Engineer: The target is an acyl carrier protein from Flavobacteriaceae: MKEQLIAIVKEALELENENVSLTDHLSSYESWDSLGRLSLMALIDESFDIQLSDEEFNSFETIEDLHKALVAKKQ

The starting binder is an antibody Fv: VH: QVQLQQSGTELVMPGASVKMSCKASGYLISLTPMHWVKQRPGQGLEWIGSIKPKNGKTSHNEKFKGKATLTVDESSSTAYMQLSSLTSEDSAVYFCSRMTFRYKTLAYWGQGTSVTVSS VL: DIVLTQSPAILSVSPGERVSFSCRASQNIGNALHWYQQRTNESPRLIIKYASQLQSGIPSRFSGSGSGTDFTLSINSVESEDIADYYCQQSFNSLLTFGGGTKLELK

Co-folded model of the target and the binder:
């Protein structure tokens, strides 16, 4: 799940040529805008069949926060 | 790094078929559509079609319906294009290109596969 | 299909000159127009997206402008590495089309 999530984040935020870590803050990326958030939500739904609420999604500060939420939803 | 590695040069006879490959690395091939583009010697770029990763659905330039068949093998991270009923008009370089999800632009290109249909 | 007409077919310039490439669409496509550079024996490279946005890693001497039907790619000071063919491409609908291309060459 971690590797797939990092790939999805890189695709949604156009970070394919960058070093991306689970501890990175989402707000540190210029591409973390309304389009980037919608793209990430869509790719998570398509890849994991998990639909996060707007409130849940807005609460995440790091990629690790997102990963923990996805793991919890799969259990 | 995102890379698209295409199969090598093809020399084929008229009326035959050829199947070329485009192997993706540095991303999940299923995340974005793969596009195919034709370029005849000394001529411009011509869009052939695309294949969507989620459902395998294809779209084609009308000119290439029945000519080009597009497939993807997710387990090998490889997209394929098969050209049928080859004529001299099919002699060209064929590119694969990955469309990005965010901007939906053709930002990543393979090196091209040259096809020569012998007389 | 949306037809993209590029003009002229060939641009001949000296190093350091400003050059402009024209692309005209057969219908209004908003800003859904992208520019590609292709050097001899190379694959195309995206340089401008959505009429005016510079692609990451592309030199700032490249710029794009226009909307609707008339679009322009500009190089404000041509360098020898800019010798290439240039193509416009529209993504207004799912049936992508390319312009016929403009060849940039040195005098």
């Amino acid at each position: 799940m971690k590797e797939q999530l990092i790939a999805i984040v890189k695709e949604a935020l156009e970070l394919e040529n960058e070093n991306v870590s689970l501890t990175d803050h989402l707000s540190s990326y210029e591409s973390w805008d309304s389009l980037g958030r919608l793209s990430l939500m869509a790719l998570i739904d398509e890849s994991f069949d998990i639909q996060l609420s707007d409130e849940e999604f807005n609460s995440f500060e790091t990629i690790e926060d997102l990963h923990k939420a996805l793991v919890a939803k799969k259990q | 790094q995102v890379q698209l590695q295409q199969s090598g040069t093809e020399l084929v006879m008229p009326g035959a078929s050829v199947k070329m490959s485009c192997k993706a690395s540095g991303y999940l091939i299923s995340l974005t559509p793969m596009h195919w583009v034709k370029q005849r010697p000394g001529q411009g770029l011509e869009w052939i079609g695309s294949i969507k990763p989620k459902n395998g659905k294809t779209s084609h330039n009308e000119k290439f319906k029945g000519k080009a068949t597009l497939t993807v093998d997710e387990s090998s991270s490889t997209a394929y294009m098969q050209l049928s009923s080859l004529t001299s008009e099919d002699s060209a370089v064929y590119f694969c290109s990955r469309m990005t999800f965010r901007y939906k632009t053709l930002a990543y290109w393979g090196q091209g596969t040259s096809v020569t249909v012998s007389s | 299909d949306i037809v993209l007409t590029q003009s002229p077919a060939i641009l001949s310039v000296s190093p350091g000159e400003r050059v402009s490439f024209s692309c005209r669409a057969s219908q209004n496509i908003g800003n859904a127009l992208h520019w590609y550079q292709q050097r001899t024996n190379e694959s195309p490279r995206l340089i401008i997206k959505y009429a005016s946005q510079l692609q990451s890693g592309i030199p700032s001497r490249f710029s794009g402008s226009g909307s609707g039907t008339d679009f322009t790619l500009s190089i404000n000071s041509v360098e020898s590495e800019d010798i290439a063919d240039y193509y416009c491409q529209q993504s207004f609908n799912s049936l992508l089309t390319f312009g016929g291309g403009t060849k940039l060459e040195l005098k």

How does it sit?

Analyst: The heavy chain does the contacting. Numbering sequentially along each chain, heavy L28, L31 and T32 in CDR-H1 lie against the target's first helix. In CDR-H3, heavy R98 forms salt bridges with target E11 and E16, while heavy F101, R102 and Y103 cover a patch including target E14, D33, S39 and L43. All structures and binding effects here come from computed predictions, not laboratory measurements.

Engineer: What does the swap heavy F101->H do?

Analyst: The phenylalanine rests against target E11, S39, A42 and L43, its backbone hydrogen-bonded to E11. Predicted binding is improved, so this variant becomes the parent sequence, the base for further swaps. Histidine gives up A42 but adds a hydrogen bond to S39, which probably suits this partly polar site.

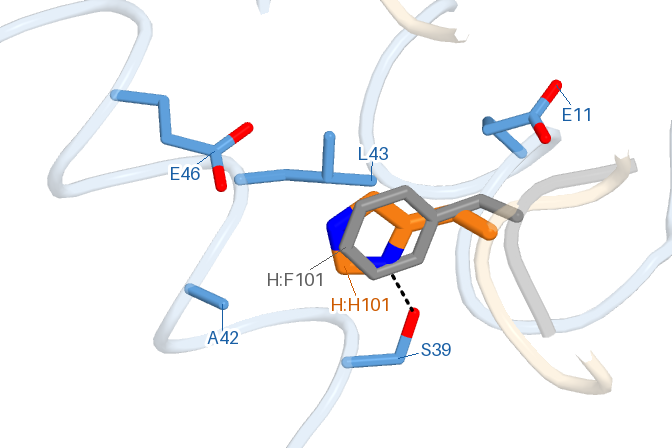
Heavy F101->H, with the old side chain gray, the new one orange, and target E11, S39, A42 and L43 blue. These views use one predicted model apiece and draw its polar contacts as dashes; the description keeps to bonds found in a majority of the models.

Engineer: And heavy R102->E with heavy Y108->N?

Analyst: The arginine pairs with target D33, bonds to the S31 backbone and touches E14 and L35; the tyrosine grazes target E16. The calculation strongly disfavors this variant, and no reliable pose emerges. Charge repulsion is plausible, though neither swap is isolated.

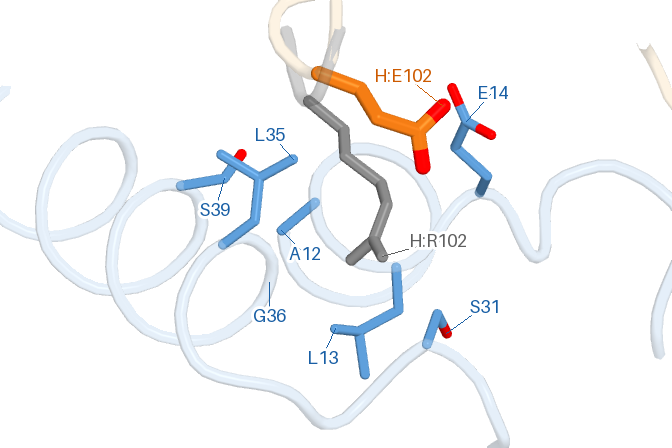
Heavy R102->E, overlaid on the earlier pose near target E14, S31 and L35.

Engineer: What about heavy L31->M?

Analyst: The leucine nestles against target I8 and E11. Predicted affinity is much lower, and the binder's placement becomes uncertain. A longer, more flexible side chain may fit this helix less snugly.

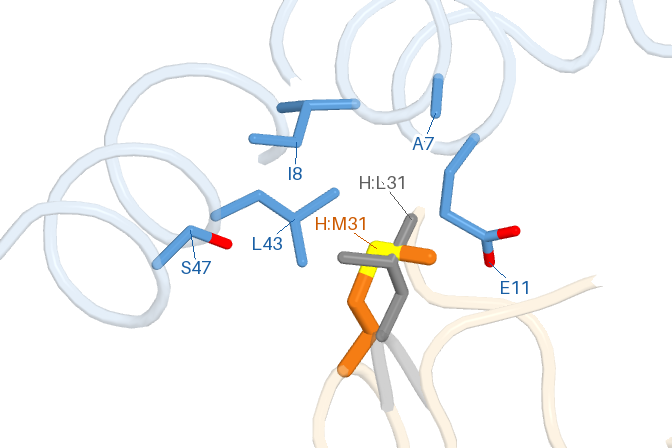
Heavy L31->M beside target A7, I8 and E11.

Engineer: Heavy L28->I together with heavy H101->F?

Analyst: The leucine touches target Q4 and A7, and the histidine bonds to target S39. This is a far poorer predicted binder, without a dependable pose. Losing that bond may contribute, but the isoleucine's share is unknown.

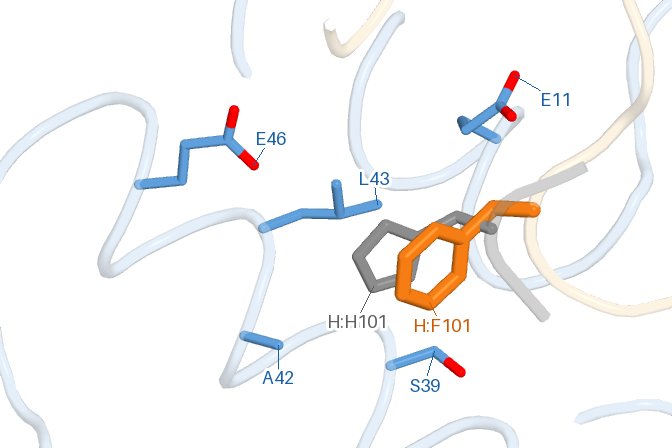
Heavy H101->F near target E11, S39 and L43.

Engineer: How do heavy L31->I and heavy Y103->F fare?

Analyst: The leucine meets target I8 and E11, the tyrosine target E14 and L35. Predicted binding is reduced. Yet isoleucine adds target A7 and L43, phenylalanine keeps the tyrosine's partners, and light K49 gains a salt bridge to target E14. The contacts don't explain the decline.

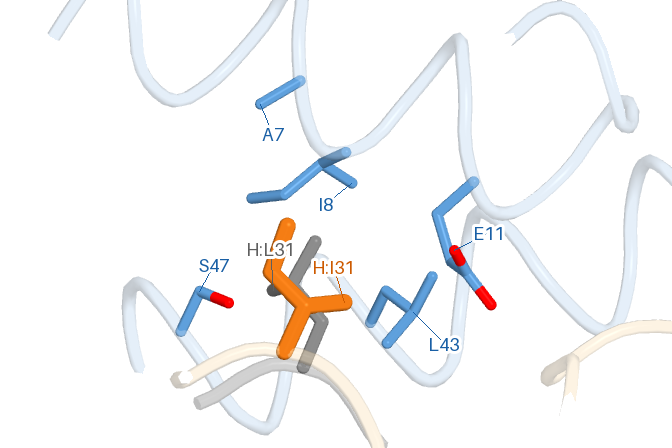
Heavy L31->I among target A7, I8, E11 and L43.

Engineer: And heavy T32->S alone?

Analyst: The threonine leans on target E11. The swap is predicted to diminish binding sharply, leaving no trustworthy pose. Serine lacks only a methyl group, which may support packing or the loop's shape.

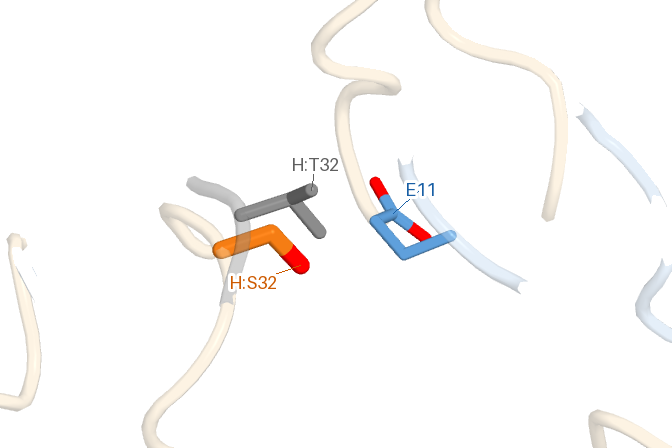
Heavy T32->S next to target E11.

Engineer: What of heavy K54->R with heavy H101->F?

Analyst: The lysine, in CDR-H2, skims target E46 and S47, while the histidine bonds to target S39. Predicted affinity is lower. Arginine settles against E46, and phenylalanine regains target A42 but loses the S39 bond, a possible cause.

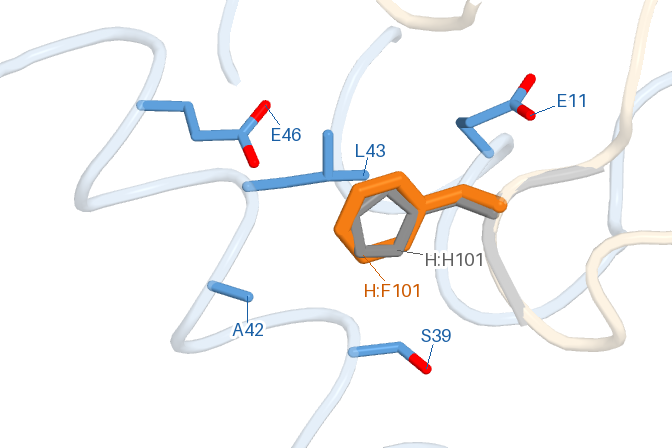
Heavy H101->F with target S39, A42, L43 and E46.

Engineer: Suppose heavy L31->M comes with heavy R98->Y?

Analyst: The leucine contacts target I8 and E11; the arginine bridges to target E11 and E16. Predicted binding is greatly reduced, and the pose is unresolved. Methionine does comparable harm alone, so this says little about the tyrosine.

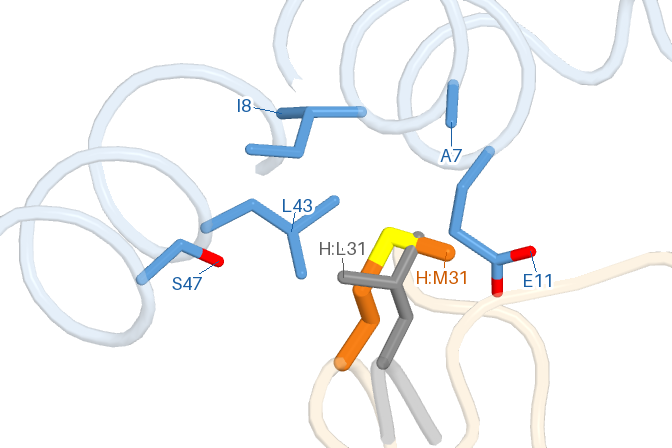
Heavy L31->M facing target A7, I8 and E11.

Engineer: What happens with heavy A107->K?

Analyst: This CDR-H3 alanine has no consistent target contact. The swap is predicted to boost binding and joins the parent sequence. Lysine reaches target E14 for a salt bridge, and heavy Y108 now lies against target E16. Added positive charge likely complements this acidic loop.

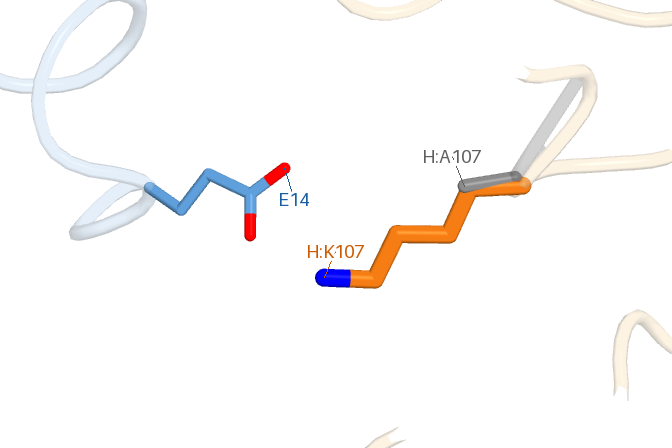
Heavy A107->K beside target E14.

Engineer: And heavy T32->V plus heavy R102->Q?

Analyst: The threonine touches target E11, and the arginine holds target D33 and S31. The pair is heavily disfavored by the calculation. Valine keeps E11, but glutamine offers D33 only a hydrogen bond, and heavy H101 loses its packing against E11. Heavy T100 and light K49 gain bonds to target E14, apparently too little compensation. The lost charge may matter, though valine could too.

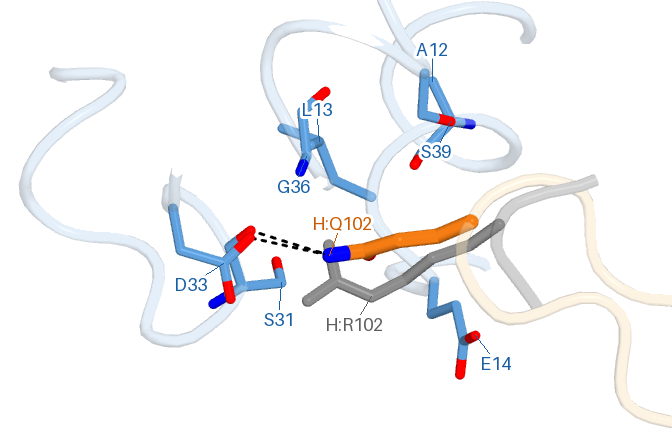
Heavy R102->Q near target E14, S31, D33 and S39.

Engineer: How about heavy S30->T with heavy H101->F?

Analyst: The CDR-H1 serine has no regular partner on the target; the histidine bonds to target S39. The variant is a poorer predicted binder. Threonine finds no partner either, so suspicion falls on phenylalanine trading that bond for contact with target A42.

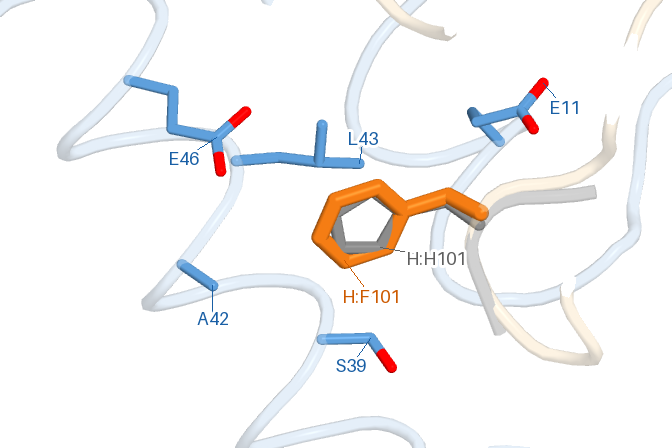
Heavy H101->F alongside target S39, A42 and L43.

Engineer: Heavy R98->H and heavy Y108->Q?

Analyst: In the parent sequence, the arginine pairs with target E11, and the tyrosine both touches and hydrogen-bonds to target E16. Predicted affinity is far lower. Histidine makes just a hydrogen bond to E11, and glutamine hardly reaches E16. Either loosened hold could be responsible.

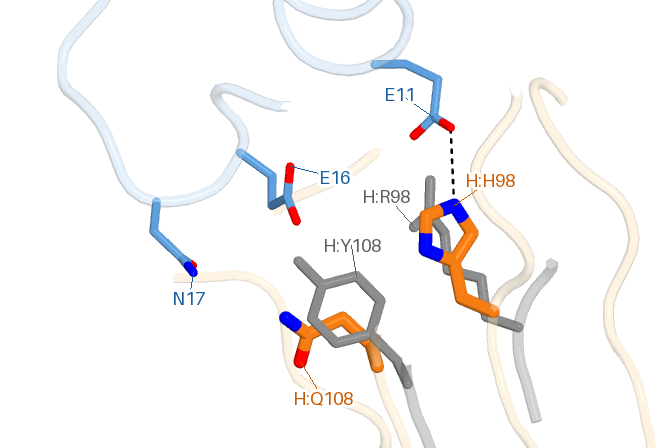
Heavy R98->H and Y108->Q with target E11, E16 and N17.

Engineer: What about heavy R102->K with light Q53->I?

Analyst: The arginine engages target E14, S31, D33 and L35; the CDR-L2 glutamine makes no lasting contact. The calculation favors this variant, and both swaps enter the parent sequence. Lysine keeps the D33 bridge and S31 backbone bond while adding target G36 and S39, and light K49 pairs with target E14. Isoleucine stays off the interface, making lysine the likelier contributor, though that is unproven.

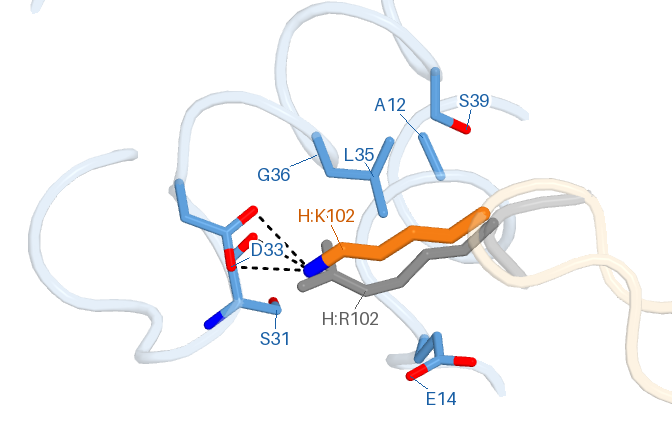
Heavy R102->K among target S31, D33, L35, G36 and S39.

Engineer: And heavy S30->R with heavy H101->F?

Analyst: The serine still lacks a partner, while the histidine bonds to target E11 and S39. Predicted binding is sharply reduced. Arginine makes no stable contact, and phenylalanine loses both bonds. Heavy L31 leaves target A7 and I8, and heavy V2 leaves target E16, while CDR-H3 gains contacts with target E14 and E16. That suggests a shift away from the first helix.

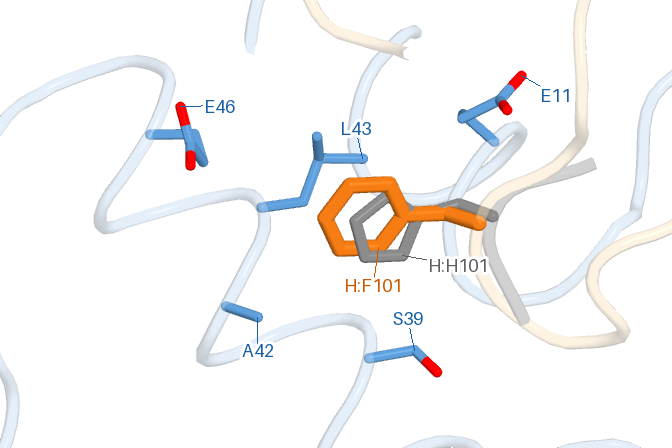
Heavy H101->F beside target E11, S39 and A42.

Engineer: What do heavy Y103->R and heavy Y108->L do?

Analyst: The first tyrosine covers target E14 and L35; the second bonds to target E16. This is a much poorer predicted binder, with no convincing placement. One or both rings may supply a fit that extra positive charge cannot replace.

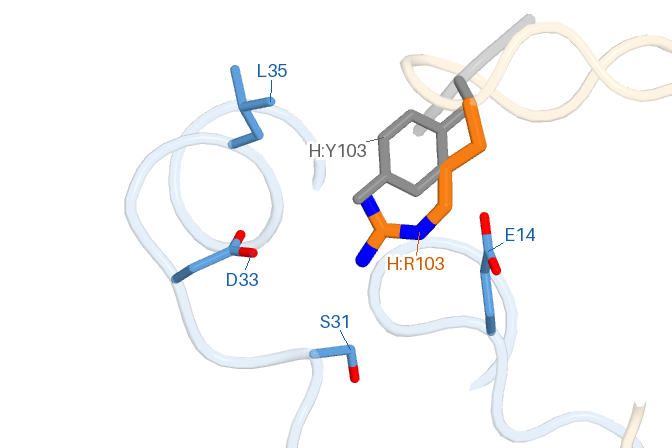
Heavy Y103->R near target E14, D33 and L35.

Engineer: And heavy I29->F with heavy T100->A?

Analyst: The CDR-H1 isoleucine has no persistent target contact, and the CDR-H3 threonine brushes target E11 and E14. Predicted affinity is higher, so the parent sequence takes both. Phenylalanine gains no partner, and alanine only grazes E11. The contacts offer no explanation; an effect on loop shape is possible.

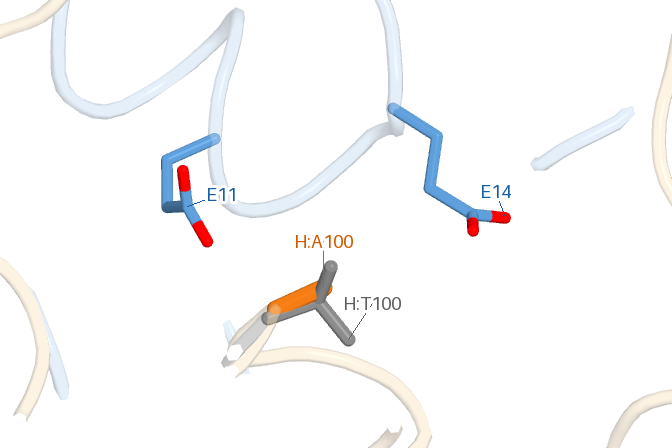
Heavy T100->A with target E11 and E14.

Engineer: What about light S94->T?

Analyst: This CDR-L3 serine doesn't steadily engage the target. Predicted binding is essentially unchanged, and the parent sequence keeps serine. Threonine is equally uninvolved, which probably explains it.

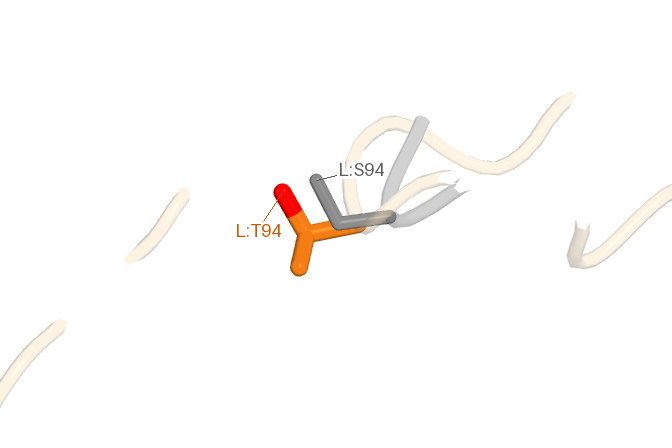
Light S94->T, with no target residue near enough to draw.

Engineer: And heavy H101->F with heavy K102->R?

Analyst: The histidine bonds to target S39; the lysine bridges to target D33 and touches G36 and S39. Together the swaps are predicted to diminish binding greatly. Arginine adds a salt bridge to target E14, but the S39 bond and G36 contact vanish, and light Y50 leaves target L35. Close fit may matter more here than another charge pair.

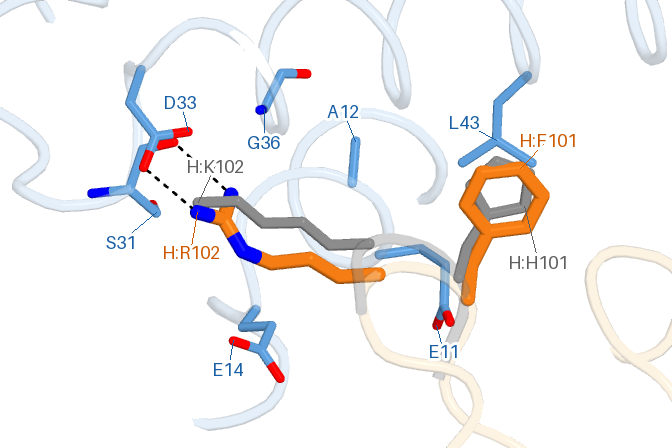
Heavy H101->F and K102->R amid target E11, E14, D33 and L43.

Engineer: Which design comes out best overall?

Analyst: The one carrying heavy I29->F, T100->A, F101->H, R102->K and A107->K, plus light Q53->I. It is a far better predicted binder than the start, with a confidently modelled interface: VH: QVQLQQSGTELVMPGASVKMSCKASGYLFSLTPMHWVKQRPGQGLEWIGSIKPKNGKTSHNEKFKGKATLTVDESSSTAYMQLSSLTSEDSAVYFCSRMAHKYKTLKYWGQGTSVTVSS VL: DIVLTQSPAILSVSPGERVSFSCRASQNIGNALHWYQQRTNESPRLIIKYASILQSGIPSRFSGSGSGTDFTLSINSVESEDIADYYCQQSFNSLLTFGGGTKLELK

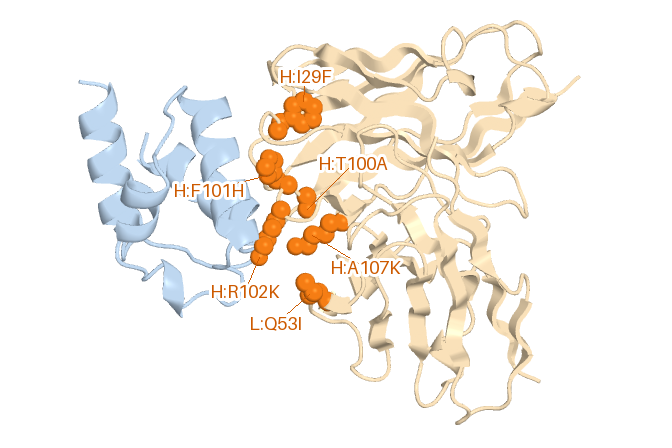
The final complex, target pale blue and binder pale orange, with side chains that differ from the start as orange spheres.

Engineer: So what does this target want from a binder?

Analyst: The predictions favor well-placed positive charges facing its acidic residues. In the final design, heavy R98 pairs with target E11, heavy K102 with target D33, light K49 with target E14, and heavy K107, now, with target E16.

They also favor histidine at heavy 101, bonding to target S39, and leucine and threonine at heavy 31 and 32 against the first helix. Tyrosines at heavy 103 and 108 cover target E14, L35 and E16, though the evidence for them comes only from paired swaps.

The calculation argues against methionine at heavy 31, serine at heavy 32 and phenylalanine at heavy 101. Every variant removing the charge at heavy 98 or 102 is also strongly disfavored, although each includes a second swap.